# Side-chain replacements in a minibinder for ribosomal protein uS8c

Our starting design was a helical minibinder of 92 residues, modelled with its first, third and fourth helices against the strands and loops of small ribosomal subunit protein uS8c.

The target: MVNDTISDMLTRIRNANLAKKTSVSLPKTKVHEKMCQILEQEGFIKTFSFSETNTNELIVDLKYQDFASFGNYGVGKPCITNLKRISKPGLRIYTNSREIPKVLGGMGILILSTSKGLMTDRQARKLCLGGEILCSVW

The starting binder: GIEEEMEEIVADISQELDAELAKGSISKKEKKKIIKLARKDIMLGIYLLQLLTLRNMIKEAKSKKDKKKYKKAYKQTKKNFKKAYKKYLKDQ

Folding the sequences together gives this model.
Amino acid sequence: MVNDTISDMLTRIRNANLAKKTSVSLPKTKVHEKMCQILEQEGFIKTFSFSETNTNELIVDLKYQDFASFGNYGVGKPCITNLKRISKPGLRIYTNSREIPKVLGGMGILILSTSKGLMTDRQARKLCLGGEILCSVW
Amino acid sequence: GIEEEMEEIVADISQELDAELAKGSISKKEKKKIIKLARKDIMLGIYLLQLLTLRNMIKEAKSKKDKKKYKKAYKQTKKNFKKAYKKYLKDQ
């Protein structure tokens, strides 16, 4: 339940994308906030914000690909096509800095937990940091 | 435990493959092969999902520029899969 807040976040985003929702709420935690910053910086979500009605919530604005006919009700495919939790509390998966794989040749990302915090595979390679592979996004 | 966590990851992969099967993007045989490898090593399964994604993107690419980009990514991902498979074999 509370033990795997990352899996909960990914499930909420995945379900919201499948339902073609414009936004989804998450608990306001430092981990969720940092993951949203990464997703926004990499272009997978439109933005995120703090809930006006509940100060303990983050609101993620979901991003969809361009759709030529924006006639009122057409939304394109979600920009996030795949969200996979890789490392779990019962099955931790690590990589060293030299063996960090690329996702879709660089079109996707890995989110790693390193000694310097959460970051993308590109950032971890640049800083020569290994860590736990939390999830993949493409 | 470990077996339960692995089955959860595999179930997520299977659900995604069911969507691709409904689209006709893969066959039942391809789904079974991906699931079989994912059970052995989750990274192998993830690389195979990426290869499937790229294959579909290559087929659907409208411009030569996009098609060339996706083919390059496909080759890189195939290389990553081969490296991971060699590591899996050594670790047995």
């Amino acid at each position: 339940m509370v033990n795997d807040t990352i899996s909960d976040m990914l499930t909420r985003i995945r379900n919201a994308n499948l339902a073609k929702k414009t936004s989804v709420s998450l608990p306001k935690t430092k981990v969720h906030e940092k993951m949203c910053q990464i997703l926004e910086q990499e272009g997978f979500i439109k933005t995120f914000s703090f809930s006006e009605t509940n100060t303990n919530e983050l609101i993620v604005d979901l991003k969809y690909q361009d759709f030529a006919s924006f006639g009122n009700y057409g939304v394109g495919k979600p920009c996030i096509t795949n969200l996979k939790r890789i490392s779990k509390p019962g099955l931790r998966i690590y990589t060293n800095s030299r063996e960090i794989p690329k996702v879709l040749g660089g079109m996707g990302i890995l989110i790693l937990s390193t000694s310097k915090g959460l970051m993308t595979d590109r950032q971890a390679r640049k800083l020569c940091l290994g860590g736990e592979i939390l999830c993949s996004v493409w | 435990g470990i077996e339960e966590e692995m089955e959860e990851i595999v179930a997520d992969i299977s659900q995604e493959l069911d969507a691709e099967l409904a689209k006709g993007s893969i066959s039942k045989k391809e789904k079974k092969k991906i699931i079989k490898l994912a059970r052995k090593d989750i990274m192998l399964g993830i690389y195979l999902l990426q290869l499937l994604t790229l294959r579909n993107m290559i087929k659907e690419a409208k411009s030569k520029k996009d098609k060339k980009k996706y083919k390059k990514a496909y080759k890189q991902t195939k290389k990553n899969f081969k490296k991971a498979y060699k590591k899996y074999l050594k670790d047995q």

Helix 1 presented acidic side chains to the target's K84 and K88. Helix 3 lay across the target's V103, L104 and W138, and helix 4 rested on its M107. Every structure here came from a model, and every effect on binding was predicted from those structures, not measured.

## E5R

Let's begin in helix 1 with E5R, which left predicted affinity far below that of the running best, then the starting design. E5 had touched the target's G90 and formed a salt bridge with its K88. The mutant could not be placed reliably. Repulsion between arginine and that lysine was a plausible cause.

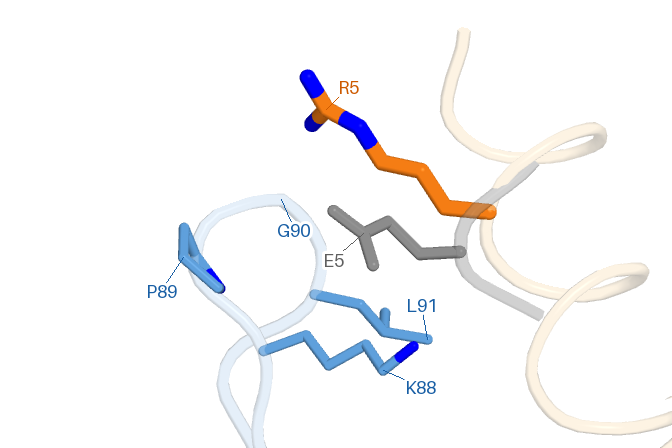
E5R laid onto the earlier design's pose near target K88 and G90, with the old side chain gray, the new one orange and target residues blue. These views use one predicted model apiece and draw its polar contacts as dashes; the text goes by what most predictions agree on, which may be fewer bonds.

## I9E

I9E yielded a binder expected to grip about as firmly as the running best. In helix 1, I9 had leaned on target K88, whereas glutamate paired with target R14. Meanwhile, binder E8 lost its salt bridge to K88, among other shifts, so gains and losses may have cancelled. I9 stayed.

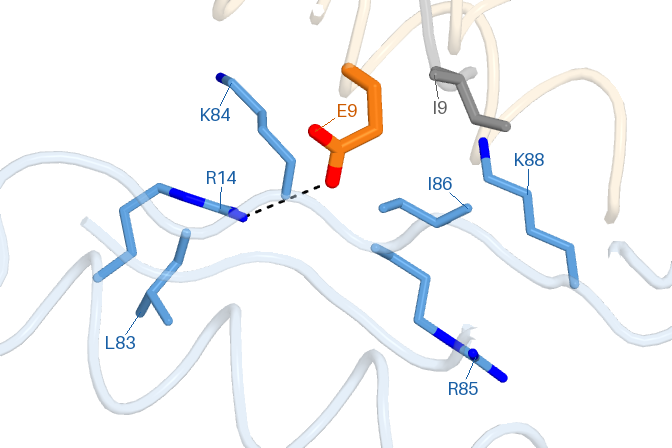
I9E with target R14, K84 and K88.

## E16Y

For E16Y, the prediction was essentially unchanged binding. E16, in helix 1, had made a hydrogen bond to target N82 and a salt bridge to target K84. Tyrosine lay against both instead, and new packing appeared elsewhere, perhaps offsetting the lost polar bonds. It was not kept.

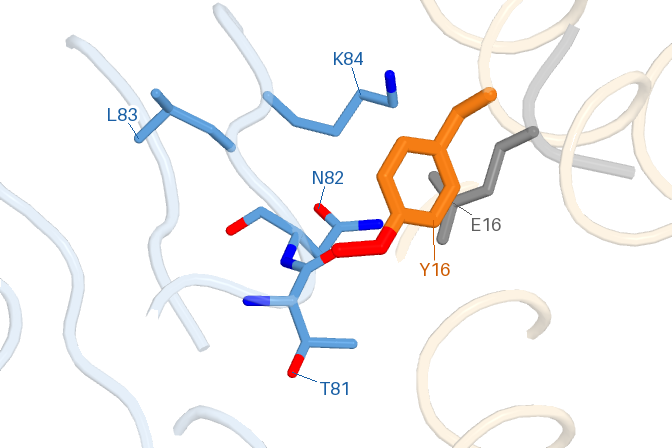
E16Y beside target N82 and K84.

## Q76Y

With Q76Y, in helix 4, computed affinity stayed near that of the running best. Glutamine had made no lasting contact, while tyrosine reached target K102 and G105 and hydrogen-bonded to the K102 backbone. Notice that extra contacts brought no clear benefit. The starting design remained in place.

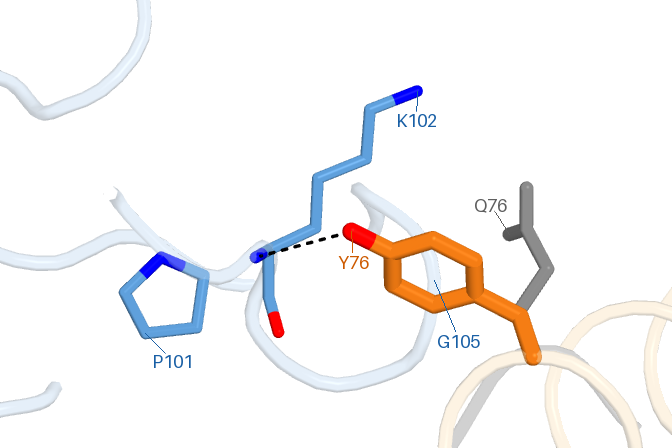
Q76Y near target P101, K102 and G105.

## E16D

E16D gave a binder predicted to hold the target more firmly, and it became the running best. Aspartate kept glutamate's hydrogen bond to target N82 and salt bridge to target K84, while binder E5 gained a hydrogen bond to the backbone of target G90. The shorter side chain may have made the same bonds with less flexibility to give up.

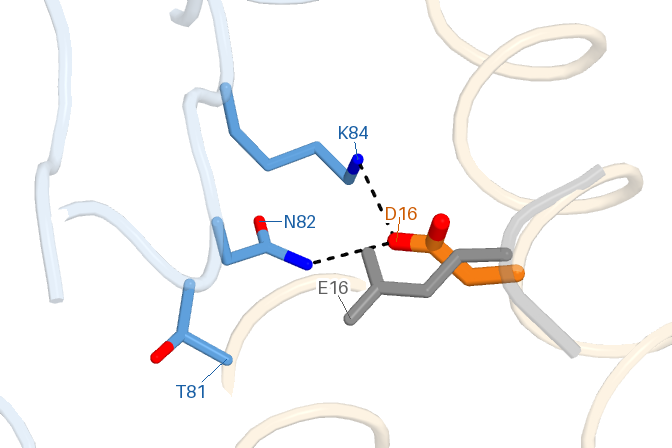
E16D with target T81, N82 and K84.

## M6L

For M6L, the modelled result was little change from the running best, which now carried D16. Methionine and leucine both rested on target L91, suggesting that either hydrophobic side chain suited this spot in helix 1. M6 stayed.

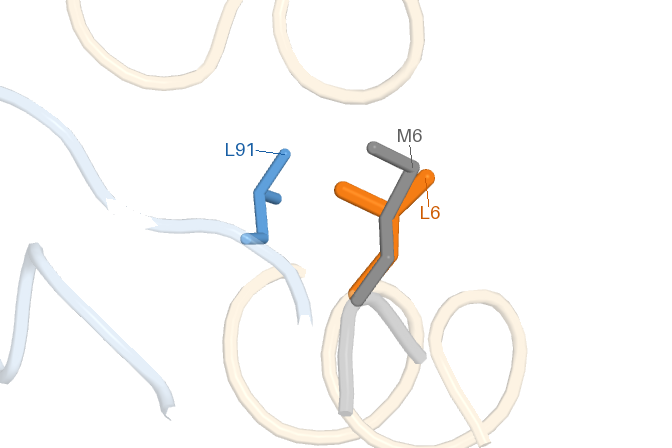
M6L beside target L91.

## A73G

A73G, in helix 4, roughly preserved predicted affinity and was set aside. Alanine had only grazed target L104, G105 and M107, and glycine still brushed L104 and G105. The methyl group apparently contributed little.

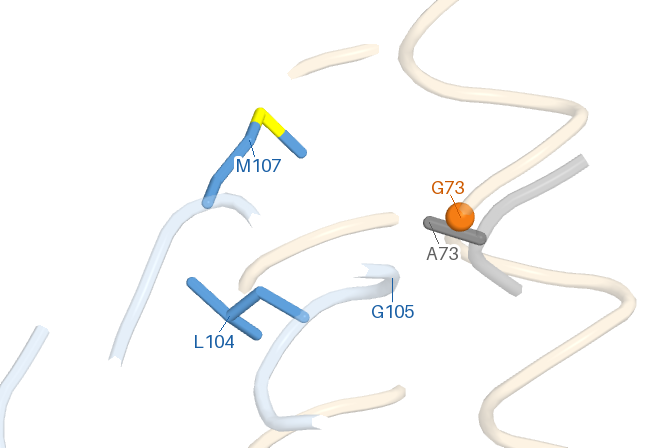
A73G near target L104, G105 and M107.

## D16R

D16R produced a binder expected to grip far less firmly than the running best. Aspartate's bonds to target N82 and K84 disappeared, and arginine found no stable partner. Binder T53 also came away from target L104. A long, positive side chain was probably a poor neighbour for K84.

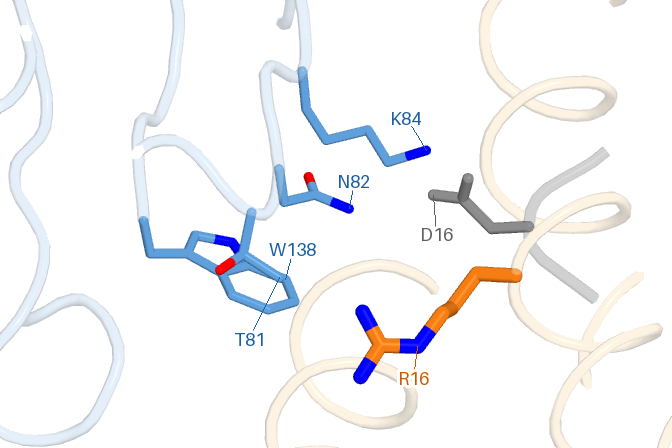
D16R with target N82, K84 and W138.

## I13E

For I13E, in helix 1, the prediction was weaker binding. Isoleucine had only skimmed target K84, whereas glutamate formed salt bridges with both K84 and K88. But binder E5 and E8 lost their hold on K88, so the new acid may have gained its partners at its neighbours' expense.

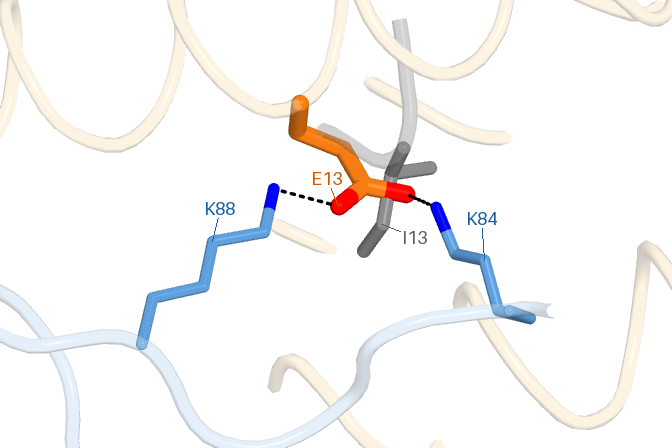
I13E near target K84 and K88, with the old binder laid onto the new pose.

## L49R

With L49R, in helix 3, computed affinity fell far below the running best. Leucine had made light contact with target K84 and W138, and the mutant had no dependable bound arrangement. Presumably a long, positive side chain fitted badly beside that lysine.

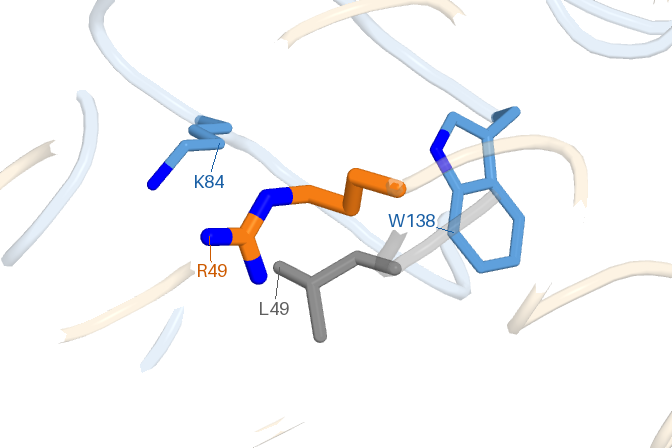
L49R beside target K84 and W138.

## E8I

E8I yielded a binder predicted to hold on less firmly. The salt bridge from E8, in helix 1, to target K88 gave way to a glancing contact, and binder E5 lost its hydrogen bond to target G90. The negative charge seemed useful in this design.

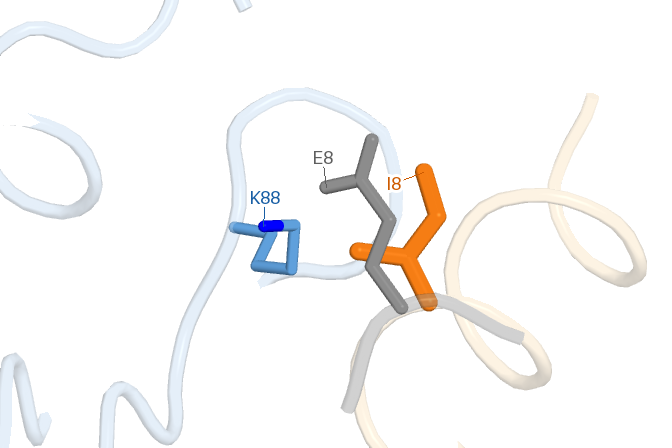
E8I beside target K88.

## Y70L

For Y70L, in helix 4, modelled binding was about the same, and Y70 stayed. Leucine sat against target M107 as tyrosine had, suggesting that this contact did not require an aromatic ring.

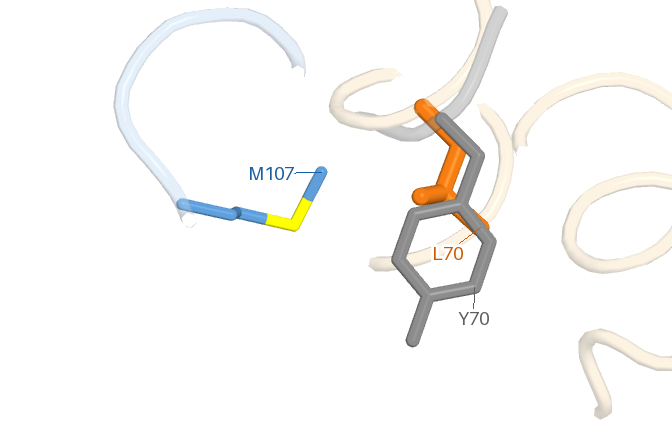
Y70L beside target M107.

## E20M

E20M left predicted affinity close to the running best and was not adopted. Neither side chain engaged the target consistently from this part of helix 1, which probably explained the indifference.

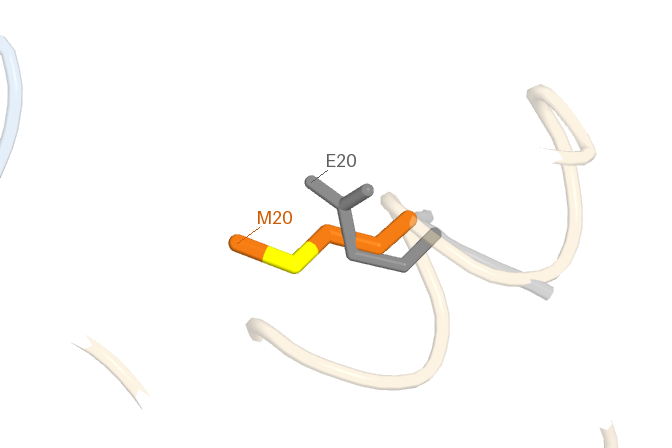
E20M, with no target residue close enough to be drawn.

## I9E in the presence of D16

I9E, now made alongside D16, gave a binder expected to grip more firmly, and it became the running best. Glutamate lay against target K88 as isoleucine had, while binder E8 lost its salt bridge to K88 and binder E5 its hydrogen bond to target G90.

These contacts did not explain the gain, although extra negative charge near a basic surface may have helped. Recall that the same replacement had been neutral alongside E16: its effect depended on the background.

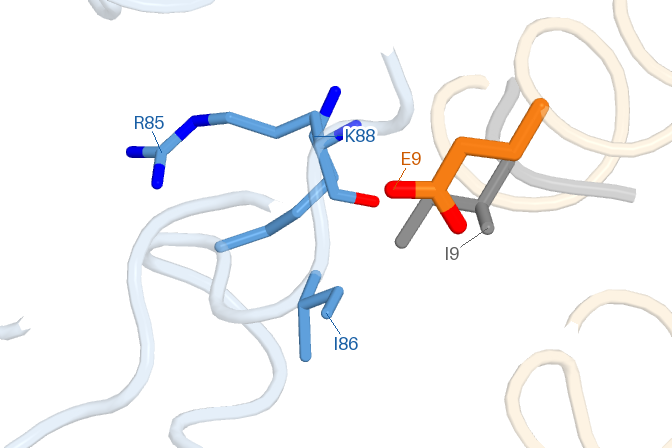
I9E with target R85, I86 and K88.

## Q50H

For Q50H, the prediction was far weaker binding than the running best, now carrying E9 and D16. Q50, in helix 3, had nestled against target V103, L104 and W138. No trustworthy placement emerged with histidine, whose rigid ring may not have fitted where the flexible amide did.

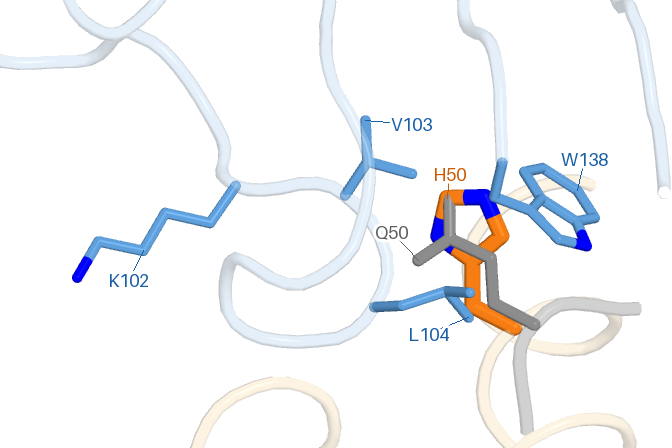
Q50H among target V103, L104 and W138.

## D16R in the presence of E9

D16R, this time alongside E9, sharply reduced computed affinity. D16 had still been bonded to target N82 and K84, and the mutant could not be positioned with confidence. Once again, positive charge facing K84 was the likely problem.

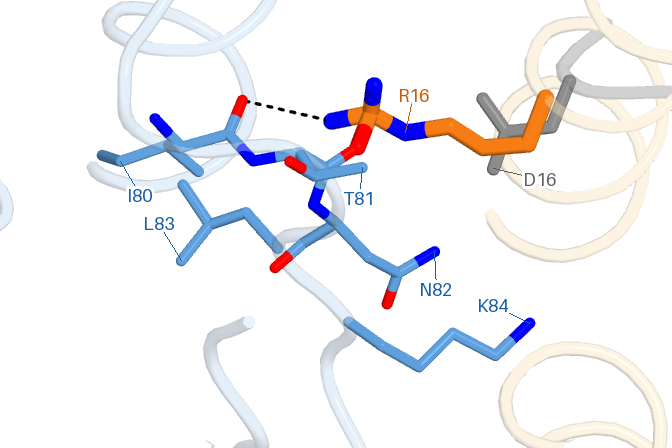
D16R near target T81, N82 and K84.

## I13Q

I13Q produced a binder predicted to grip far less firmly. Both side chains only brushed target K84, but other helix 1 contacts were lost: E5 with target K88, D12 with target R14, and D16 with target N82. Together with I13E, this suggested that isoleucine helped seat the helix in a way these polar residues could not.

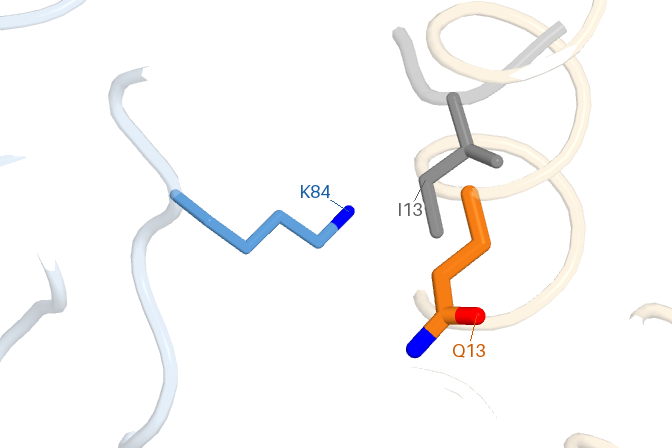
I13Q beside target K84.

## D12I

For D12I, the prediction was stronger binding, making this mutant the running best. D12, in helix 1, had formed salt bridges with target R14 and K84. Isoleucine gave those up but still lay against both residues, and binder E5 regained its hydrogen bond to target G90. Remember that arginine and lysine have hydrocarbon stems, which may have suited a nonpolar partner. Isoleucine's greater tendency to form a helix may also have helped.

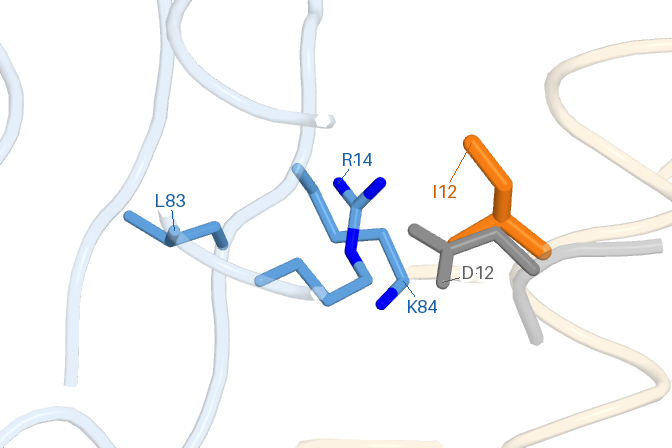
D12I with target R14, L83 and K84.

## E16D, I9E and D12I together

The overall best carried E16D, I9E and D12I, all in helix 1. It had a confidently modelled interface and was predicted to bind far better than the start.

Its sequence: GIEEEMEEEVAIISQDLDAELAKGSISKKEKKKIIKLARKDIMLGIYLLQLLTLRNMIKEAKSKKDKKKYKKAYKQTKKNFKKAYKKYLKDQ

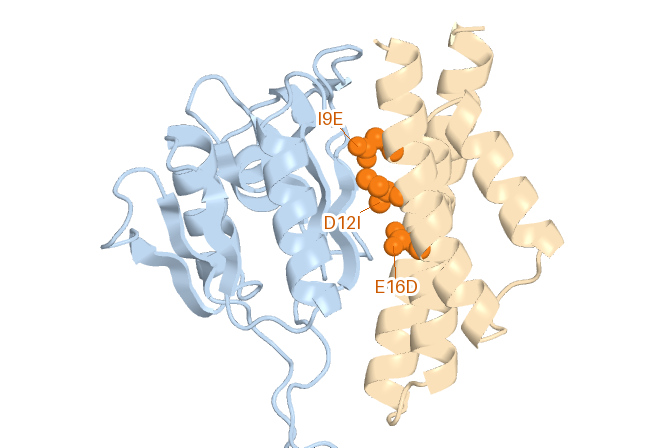
The whole final complex, with the target pale blue, the binder pale orange and the side chains that differ from the start as orange spheres.

So what did this target want? Along binder helix 1, the predictions favored glutamates at 5, 8 and 9 near target K88, although E9 helped only once D16 was present, and E8 was tested only before E9 arrived. They favored a short acid at 16, facing target N82 and K84, and isoleucines at 12 and 13 against K84. Even this basic surface did not reward acid everywhere.

In helix 3, they favored keeping L49 and Q50 by target W138, with Q50 also covering target V103 and L104. Binder M43, I46, T53, L54 and M57 extended that interface but were never varied. Binder positions 6 and 70 accepted leucine, and the replacements at 20, 73 and 76 made little difference.

The predictions argued against arginine at binder positions 5, 16 and 49, each near a target lysine, and against glutamate or glutamine at 13, isoleucine at 8 and histidine at 50.